The target was the periplasmic divalent cation tolerance protein CutA from Candidatus Omnitrophota.

Target sequence: MKYCMVFMTAPQGPEARSLADMLLKKRLCACVNIVKGMASFFWWQGRIDAARESLLIAKTEQRLLKKIVREVRRVHSYSVCEIIAMPIVAGSAPYLEWISASLRKGRTA

Starting antibody Fv, with heavy chain (HC) and light chain (LC) each numbered sequentially: VH: QVQLKESGPDLVQPSQTLSLTCTVSGFSLTSYHVHWVRQPPGKGLEWVGTLKSAGVTDYNSALKSRLSISRDTSKNQVFLKLSSLETEDTAMYYCTRNSSGERYSRALQYWGQGTSVTVSS VL: DIQMTQTTSSLSASLGDRVTFSCRASQDISNYVNWYQQKPDGTVKLLIFYASKLQSGVPSRFSGSGSGTDYSLTIANLEQEDFATYFCQQGYNYHLTFGSGTKLEIK

Computed backbone of the complex, before any changes:
């Protein structure tokens, strides 16, 4: 199984939690970490601009990336969303197995 | 150049359905949000709803039961339908596009000139 | 819903004056406030976004400030074209809301 981390940004406020809830309820991610208060610096209209954002880090299987992008774009306030992924090249076996188990539909403990 | 232009009837009767069209140019409907905003005579601006770049909608809760917003991406058009019209729906109707595909997507950078709609018997 | 309150419905000022428009949100909106100018012909233009950032093509005599629940728009050295109505708007959540507007009239 190929696993990945998905990095996403959202405006400060309730949207980051709403995105995380949607992803978890649809079994698109096993876990979502939210880091509030991230300082973002970026090019905007020929100048370097700044904003405060929330960072979301999701753990999932690479096979779900296309669906994650589609579902996040449907609900995200940004019309062009930051959704990028990195492969998980190694990890503790019990944790990686837990990711896969959490993504399967069925009985919950 | 980014442009938005509203069109539709200027006079409609109560209980009928208002149908407005926003024709856009200079950007793709799949890359930006388009919003509808209205202004009753002598009053302030009221957000009506949003068609997101992904094709889904958010509606003002006060209008949601009577409201439908849709698009035809091939014709660069966004549509507003408001059913069961009341005289209180008399307003100038604007379509607008968000500022950024990014962090400022809820700032309304580009506005149409507006189209006046009167709901009267 | 988040209410945006502009308690002053009109202001009078002369050419060259400095004026400040006030806007209060019903909750902390983390600087997600935008300011618009509406000319008498109905034309609407974005001036300031994210509380203090100047939109491209807007004269530098316009500025925005504030945080939390309290926000302001300031125009320095008023010119003839600045006599219009000014609205604040919150973009904190998807249900966008506007203030009632403050009309700037020539004294």
């Amino acid at each position: 199984m190929k696993y990945c981390m998905v990095f996403m940004t959202a405006p400060q406020g309730p949207e980051a939690r709403s995105l995380a809830d949607m992803l978890l309820k649809k079994r698109l991610c096993a876990c979502v970490n939210i880091v509030k208060g991230m300082a973002s610096f970026f090019w905007w209209q020929g100048r370097i601009d700044a904003a405060r954002e929330s960072l979301l880090i999701a753990k999932t299987e690479q096979r779900l990336l296309k669906k994650i992008v589609r579902e996040v774009r449907r609900v995200h306030s940004y019309s062009v969303c930051e959704i990028i992924a990195m492969p998980i090249v190694a990890g503790s076996a019990p944790y990686l197995e837990w990711i896969s188990a959490s993504l399967r539909k069925g009985r919950t403990a | 150049q980014v442009q938005l232009k509203e069109s539709g009837p200027d006079l409609v009767q109560p209980s009928q359905t208002l149908s407005l069209t926003c024709t856009v140019s200079g950007f793709s409907l799949t890359s930006y949000h388009v919003h509808w905003v209205r202004q009753p005579p002598g009053k302030g601006l009221e957000w009506v709803g949003t068609l997101k770049s992904a094709g889904v909608t958010d509606y003002n809760s006060a209008l949601k039961s009577r409201l439908s917003i849709s698009r035809d991406t091939s014709k660069n058009q966004v549509f507003l339908k408001l059913s069961s019209l009341e005289t209180e729906d008399t307003a100038m109707y604007y379509c607008t596009r968000n500022s950024s595909g990014e962090r400022y997507s809820r700032a309304l950078q580009y506005w149409g000139q507006g189209t006046s709609v009167t709901v009267s018997s | 819903d988040i209410q945006m309150t502009q308690t002053t419905s009109s202001l009078s000022a002369s050419l060259g004056d400095r004026v400040t428009f006030s806007c209060r949100a019903s909750q902390d909106i983390s600087n997600y406030v935008n300011w618009y100018q509406q000319k008498p012909d109905g034309t609407v233009k974005l001036l300031i976004f994210y509380a203090s950032k100047l939109q491209s093509g807007v004269p530098s005599r316009f500025s925005g400030s504030g945080s939390g629940t309290d926000y302001s728009l300031t125009i320095a050295n008023l010119e003839q074209e600045d006599f219009a109505t000014y609205f604040c708007q919150q973009g904190y959540n998807y249900h966008l809301t506007f203030g009632s507007g403050t009309k700037l009239e020539i004294k």

All structures and binding outcomes described here were predicted by computation, and none was measured.

## Variant 1: HC Ser31Asn and Tyr104Val

In the computational screen, HC Ser31Asn with HC Tyr104Val was predicted to weaken binding greatly. In the starting design, which remained the template, HC Tyr104 in CDR-H3 lay against target Phe42 and Trp44 and hydrogen-bonded to target Asp49. HC Ser31 in CDR-H1 bonded to target Ser79 through its backbone. The variant could not be placed reliably. Valine lacks both ring and hydroxyl, a plausible cause, though neither mutation was tested alone.

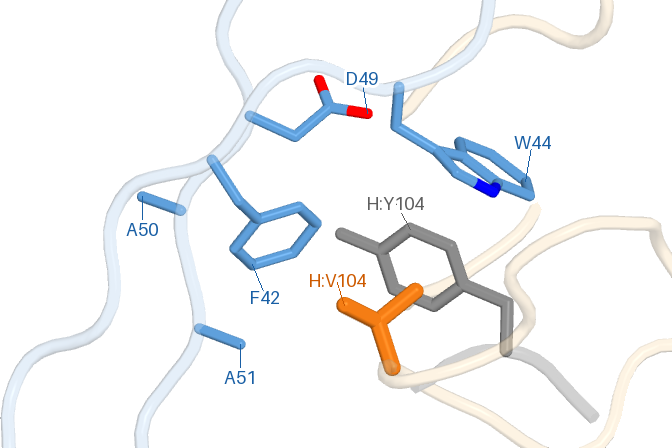
HC Tyr104Val near target Phe42, Trp44 and Asp49, with the old side chain gray, the new one orange and target residues blue. In every panel, a dashed line is a polar contact in that particular model; a bond that most other predictions lack is treated as absent in the text.

## Variant 2: HC Ser53Asp and Gly101Tyr

Introduced together, HC Ser53Asp and HC Gly101Tyr were a large setback for predicted binding. HC Ser53 in CDR-H2 had hydrogen-bonded to the backbone of target Ser79, while HC Gly101 in CDR-H3 paired backbone to backbone with target Ser79 and Val80. No dependable complex emerged, but such a close approach may leave little room for a ring or a charge.

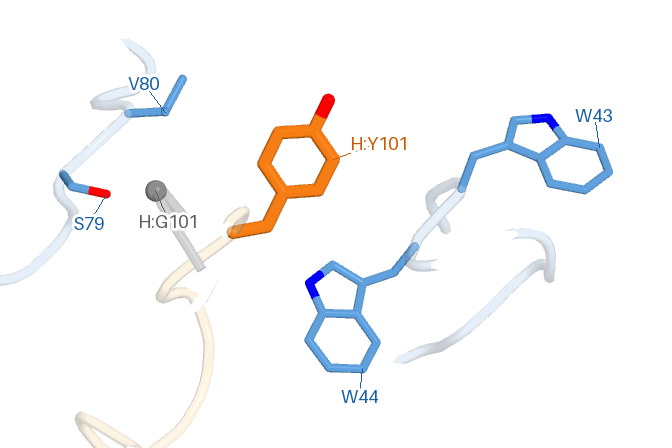
HC Gly101Tyr near target Trp44, Ser79 and Val80.

## Variant 3: HC Tyr32Phe and Tyr104Gln

Given HC Tyr32Phe and HC Tyr104Gln, the antibody was expected to bind far worse. Its position on the target was uncertain. HC Tyr32 in CDR-H1 had only grazed target Ser79, so suspicion fell more on HC 104: glutamine can form hydrogen bonds but offers no aromatic face to target Phe42 and Trp44.

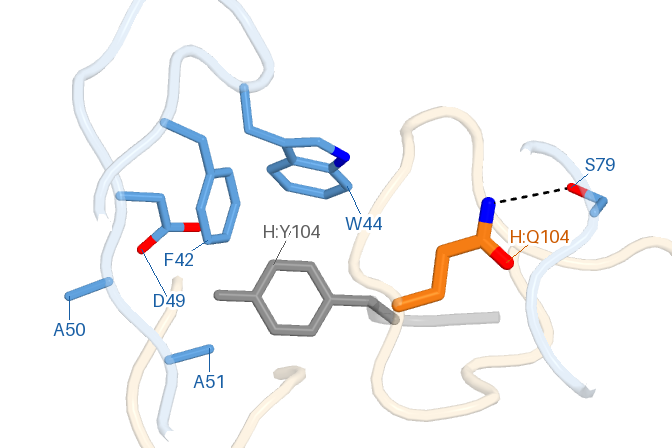
HC Tyr104Gln near target Phe42, Trp44 and Asp49.

## Variant 4: HC Ala54Glu

The antibody bearing HC Ala54Glu was predicted to stick far less well than the template. This CDR-H2 alanine had rested against target Arg73. Glutamate might seem a natural partner for arginine, yet no convincing binding mode was found. A salt bridge needs suitable geometry, and the longer, charged side chain may not have fitted.

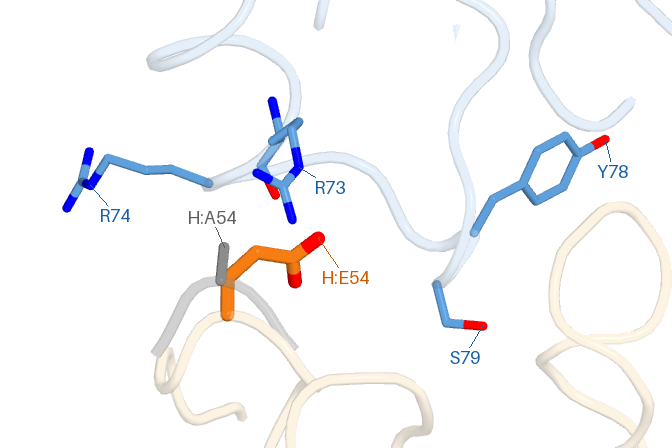
HC Ala54Glu near target Arg73 and Arg74.

## Variant 5: HC Glu102Gln and LC Lys53His

With HC Glu102Gln and LC Lys53His, the target was modelled as held about equally tightly. At HC 102 in CDR-H3, glutamine settled against target Tyr78 and Val80, which glutamate had only brushed. In CDR-L2, histidine offered a hydrogen bond to target Asp49 in place of lysine's salt bridge to it and bond to the target Ala50 backbone. HC Arg106 also lost its salt bridge to target Glu15. Gains and losses may have cancelled, and the template was kept.

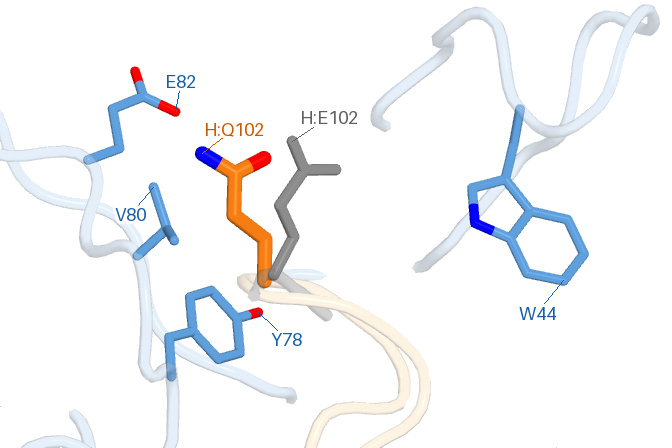
HC Glu102Gln near target Tyr78, Val80 and Glu82.

## Variant 6: HC Ser53Asn and Arg106Lys

The screen predicted that HC Ser53Asn with HC Arg106Lys would weaken binding. HC Ser53 had fitted against target Ser79, and HC Arg106 in CDR-H3 had paired with target Glu15. Both replacements preserved the general chemistry while altering reach and shape, which may have mattered, but no trustworthy structure was available to check.

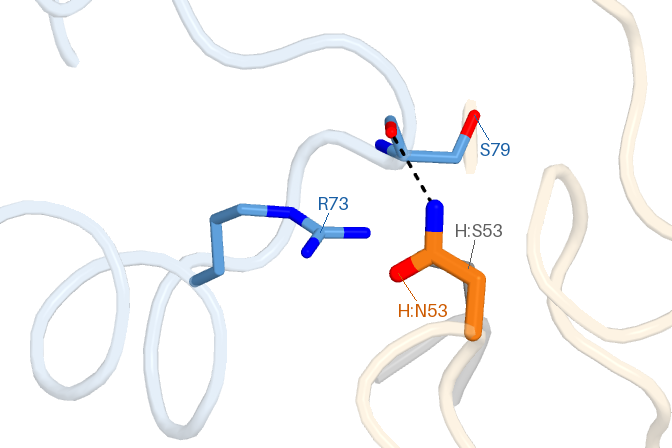
HC Ser53Asn near target Arg73 and Ser79.

## Variant 7: HC Glu102His and LC Asn31Pro

Brought into the template, HC Glu102His and LC Asn31Pro were an improvement for predicted binding. Where glutamate had made little contact, histidine hydrogen-bonded to target Thr9 and packed against target Tyr78 and Glu82. Removing a negative charge near that target glutamate may also have helped.

In CDR-L1, LC Asn31 had lacked a steady contact, and proline merely skimmed target Gln12. The contacts pointed toward histidine, although proline could have contributed by stiffening its loop. Both mutations entered the template.

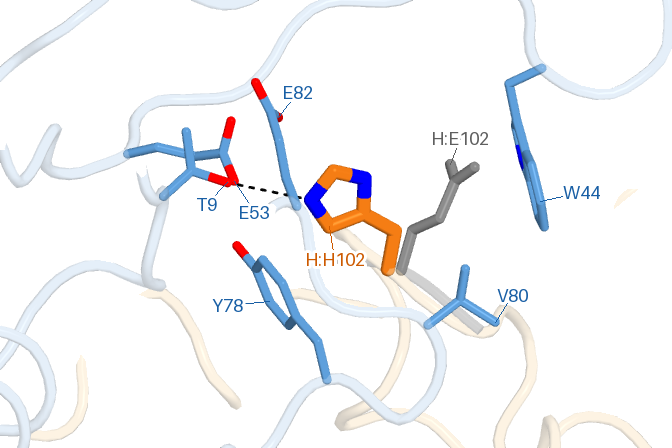
HC Glu102His near target Thr9, Tyr78 and Glu82.

## Variant 8: HC Ser105Tyr and LC Phe49Leu

Once given HC Ser105Tyr and LC Phe49Leu, the antibody was expected to bind worse than the new template. The CDR-H3 tyrosine kept contact with target Tyr78 and added packing on target Pro11 and Ser77, but gave up serine's hydrogen bond to the Ser77 backbone. Neighbouring HC His102, Arg103 and Arg106 each lost some packing, suggesting that the ring disturbed the loop. Framework position LC 49 stayed marginal to target Trp44.

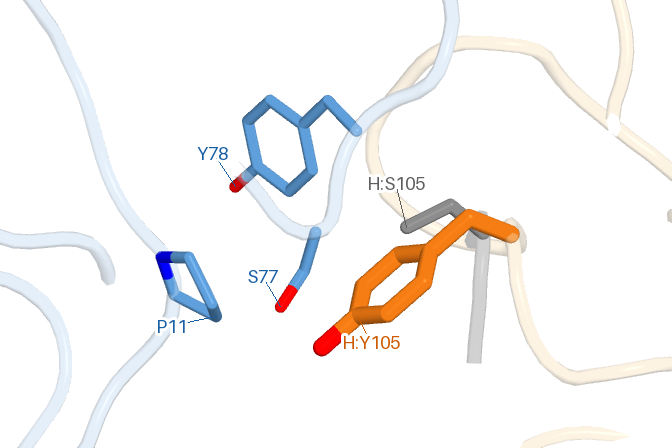
HC Ser105Tyr near target Pro11, Ser77 and Tyr78.

## Variant 9: HC Ser53Arg and Ser105Thr

The variant carrying HC Ser53Arg and HC Ser105Thr was predicted to stick less well than the template. Threonine preserved serine's contacts. Arginine reached the backbones of target Arg73 and Tyr78, but brought its positive charge close to that of Arg73. HC Thr30 and Ser31 also lost their backbone bonds to target Arg73 and Ser79. Repulsion and crowding may have outweighed the new bonds.

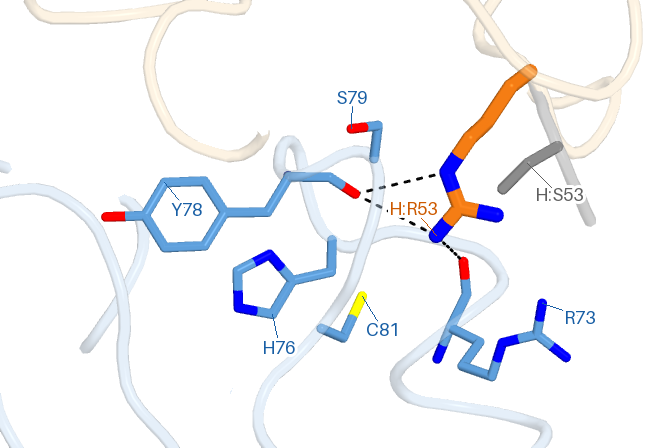
HC Ser53Arg near target Arg73, Tyr78 and Ser79.

## Variant 10: HC Tyr104Val and LC Lys53Ser

With HC Tyr104Val and LC Lys53Ser in place, the computed hold on the target was far weaker. Both original residues had engaged target Asp49, tyrosine by a hydrogen bond and lysine by a salt bridge. The complex could not be modelled with confidence, but the shorter replacements probably abandoned that aspartate and left target Phe42 and Trp44 poorly covered.

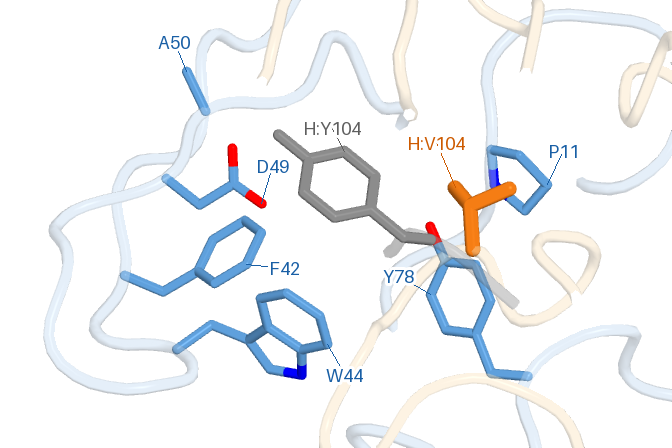
HC Tyr104Val near target Phe42, Trp44 and Asp49.

## Variant 11: HC Ser53Lys and Gly101Phe

In the screen, HC Ser53Lys with HC Gly101Phe was predicted to weaken binding sharply. As in variant 2, two small residues bonded to the target backbone around Ser79 were enlarged, and no reliable arrangement resulted. Since the two variants put opposite charges at HC 53, bulk at one or both positions was the simpler explanation.

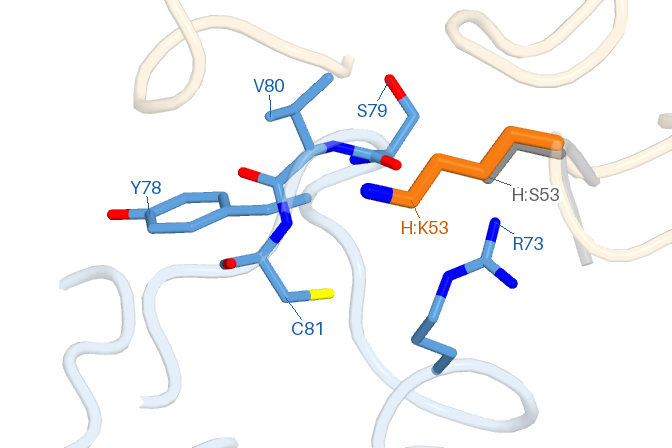
HC Ser53Lys, with the variant laid onto the earlier design's pose, near target Arg73, Tyr78 and Ser79.

## Variant 12: HC Arg103Gln

Introduced alone, HC Arg103Gln was an improvement for predicted binding. In the template, this CDR-H3 arginine had packed against target Ser40, Phe42 and Glu53 and formed salt bridges with target Glu53 and Glu82. Glutamine kept the packing on Phe42 and Glu53 and hydrogen-bonded to the latter, while HC Lys52 gained a bond to the target Val75 backbone.

Burying a charge means stripping away its water, and these salt bridges may not have repaid that cost. The mutation joined the template.

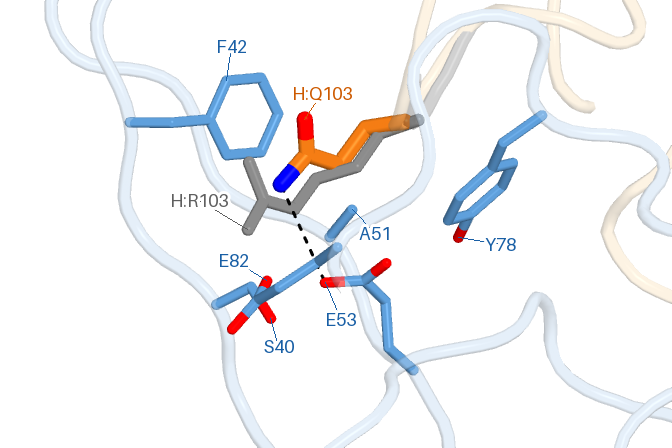
HC Arg103Gln near target Phe42, Glu53 and Glu82.

## Variant 13: HC Gly101Leu and LC Tyr94Ile

Given HC Gly101Leu and LC Tyr94Ile, the antibody was expected to bind worse. Leucine found target Phe42 and Trp44, but glycine's backbone pairing with target Ser79 and Val80 vanished, as did the contacts of HC His102 with target Thr9 and Glu82. In CDR-L3, isoleucine lost tyrosine's contact with target Ser77. The new hydrophobic packing apparently could not compensate.

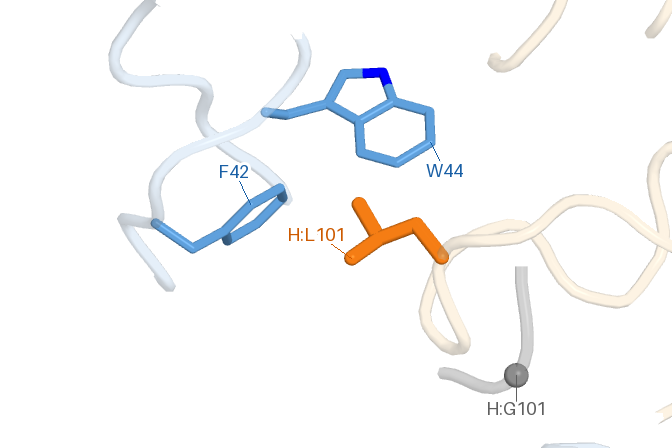
HC Gly101Leu, with the old binder laid onto the new pose, near target Phe42 and Trp44.

## Variant 14: LC Lys53Leu and Tyr92Val

The antibody bearing LC Lys53Leu and LC Tyr92Val was predicted to stick far less well than the template. Leucine could not reproduce lysine's salt bridge to target Asp49, and valine offered less surface than the CDR-L3 tyrosine that had covered target Gly13 and Pro14. Either loss could have mattered, and the modelled complex was too uncertain to inspect.

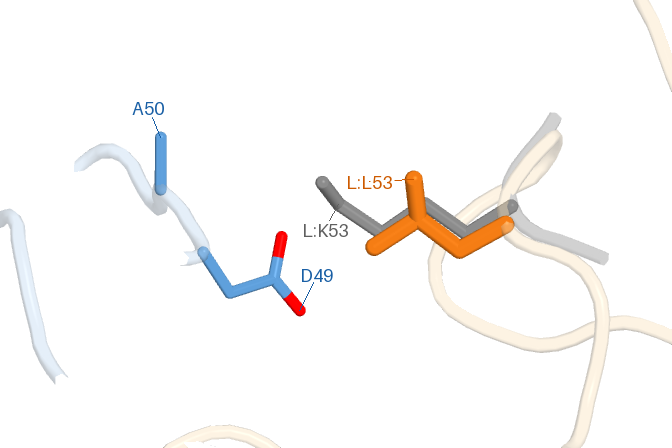
LC Lys53Leu near target Asp49 and Ala50.

## Variant 15: HC Ala54Ile and Ser100Tyr

With HC Ala54Ile and HC Ser100Tyr, the target was modelled as held much more weakly. HC 54 still touched target Arg73, and HC 100 in CDR-H3 still touched target Trp44, so the direct contacts did not explain the drop. Elsewhere, HC His102 lost target Thr9 and Glu82, and HC Arg106 lost target Pro11, hinting that added bulk had shifted CDR-H3.

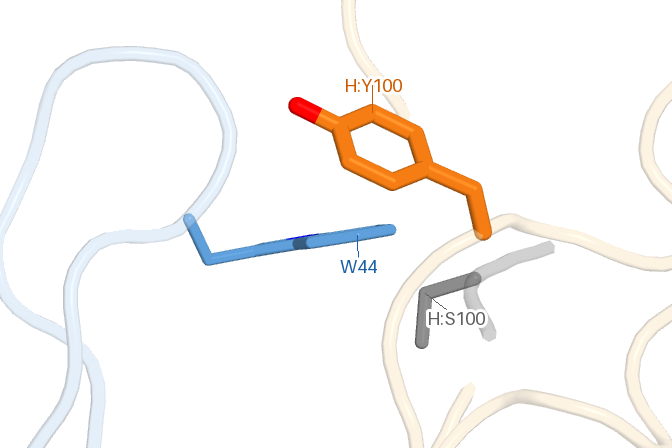
HC Ser100Tyr near target Trp44.

## Variant 16: HC Ser31Ala and Ser105Met

The screen predicted much weaker binding for HC Ser31Ala with HC Ser105Met. No credible placement was obtained. Alanine could in principle retain the backbone bond from HC 31 to target Ser79, so a long methionine where serine had nestled against target Tyr78 seemed the likelier cause.

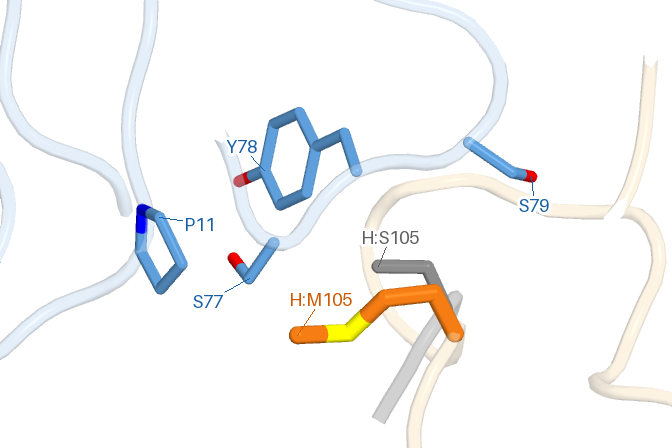
HC Ser105Met near target Pro11, Ser77 and Tyr78.

## Variant 17: HC Ser31Thr and Gln103Tyr

Introduced together, HC Ser31Thr and HC Gln103Tyr were an improvement for predicted binding. Threonine maintained the backbone bond to target Ser79. Tyrosine gave up glutamine's hydrogen bond to target Glu53 but spread across target Ser40 as well as Phe42 and Glu53, while HC His102 gained bonds to target Glu53 and the Val80 backbone.

The ring may have suited this partly aromatic surface while its neighbour took over the polar role, though the mutations were not tested separately. Both were carried forward.

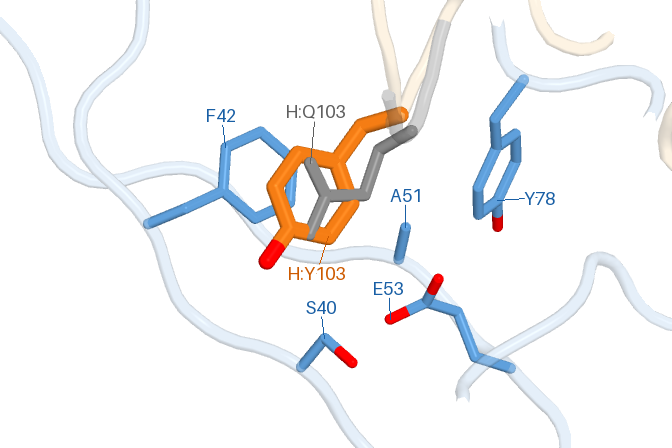
HC Gln103Tyr near target Ser40, Phe42 and Glu53.

## The resulting design and what CutA favored

Variant 17 was the best design overall, differing from the start by HC Ser31Thr, HC Glu102His, HC Arg103Tyr and LC Asn31Pro. It was predicted to bind far better than the starting antibody, with moderate confidence in the modelled interface.

Final sequence: VH: QVQLKESGPDLVQPSQTLSLTCTVSGFSLTTYHVHWVRQPPGKGLEWVGTLKSAGVTDYNSALKSRLSISRDTSKNQVFLKLSSLETEDTAMYYCTRNSSGHYYSRALQYWGQGTSVTVSS VL: DIQMTQTTSSLSASLGDRVTFSCRASQDISPYVNWYQQKPDGTVKLLIFYASKLQSGVPSRFSGSGSGTDYSLTIANLEQEDFATYFCQQGYNYHLTFGSGTKLEIK

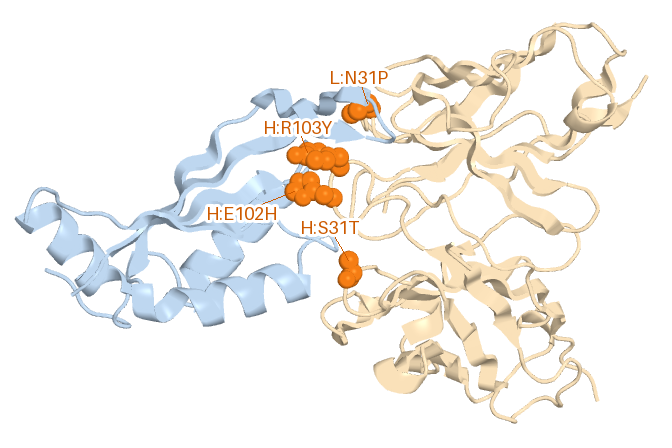
The whole final complex, with the target pale blue, the antibody pale orange and side chains that differ from the start as orange spheres.

The predictions favored an interface centred on CDR-H3: glycine at HC 101 for backbone pairing with target Ser79 and Val80, histidine at HC 102 among target Thr9, Glu53 and Glu82, and tyrosines at HC 103 and 104 over the target's Phe42 and Trp44 patch. At HC 103, designs with neutral glutamine or tyrosine fared better than those with arginine, despite the acidic surroundings.

Around this core, they favored keeping small residues at HC 53, 54, 100 and 105. At the edges, the best design retained LC Lys53 for target Asp49, HC Arg106 for target Glu15, and LC Tyr92 and Tyr94 along target Gly13 to Glu15.

Most mutations came in pairs, so the lessons for individual positions remained inferences. Within that limit, the predictions argued against removing the ring at HC 104, leaving target Asp49 without a polar partner, and adding bulk or charge where small antibody residues already sat close to the target.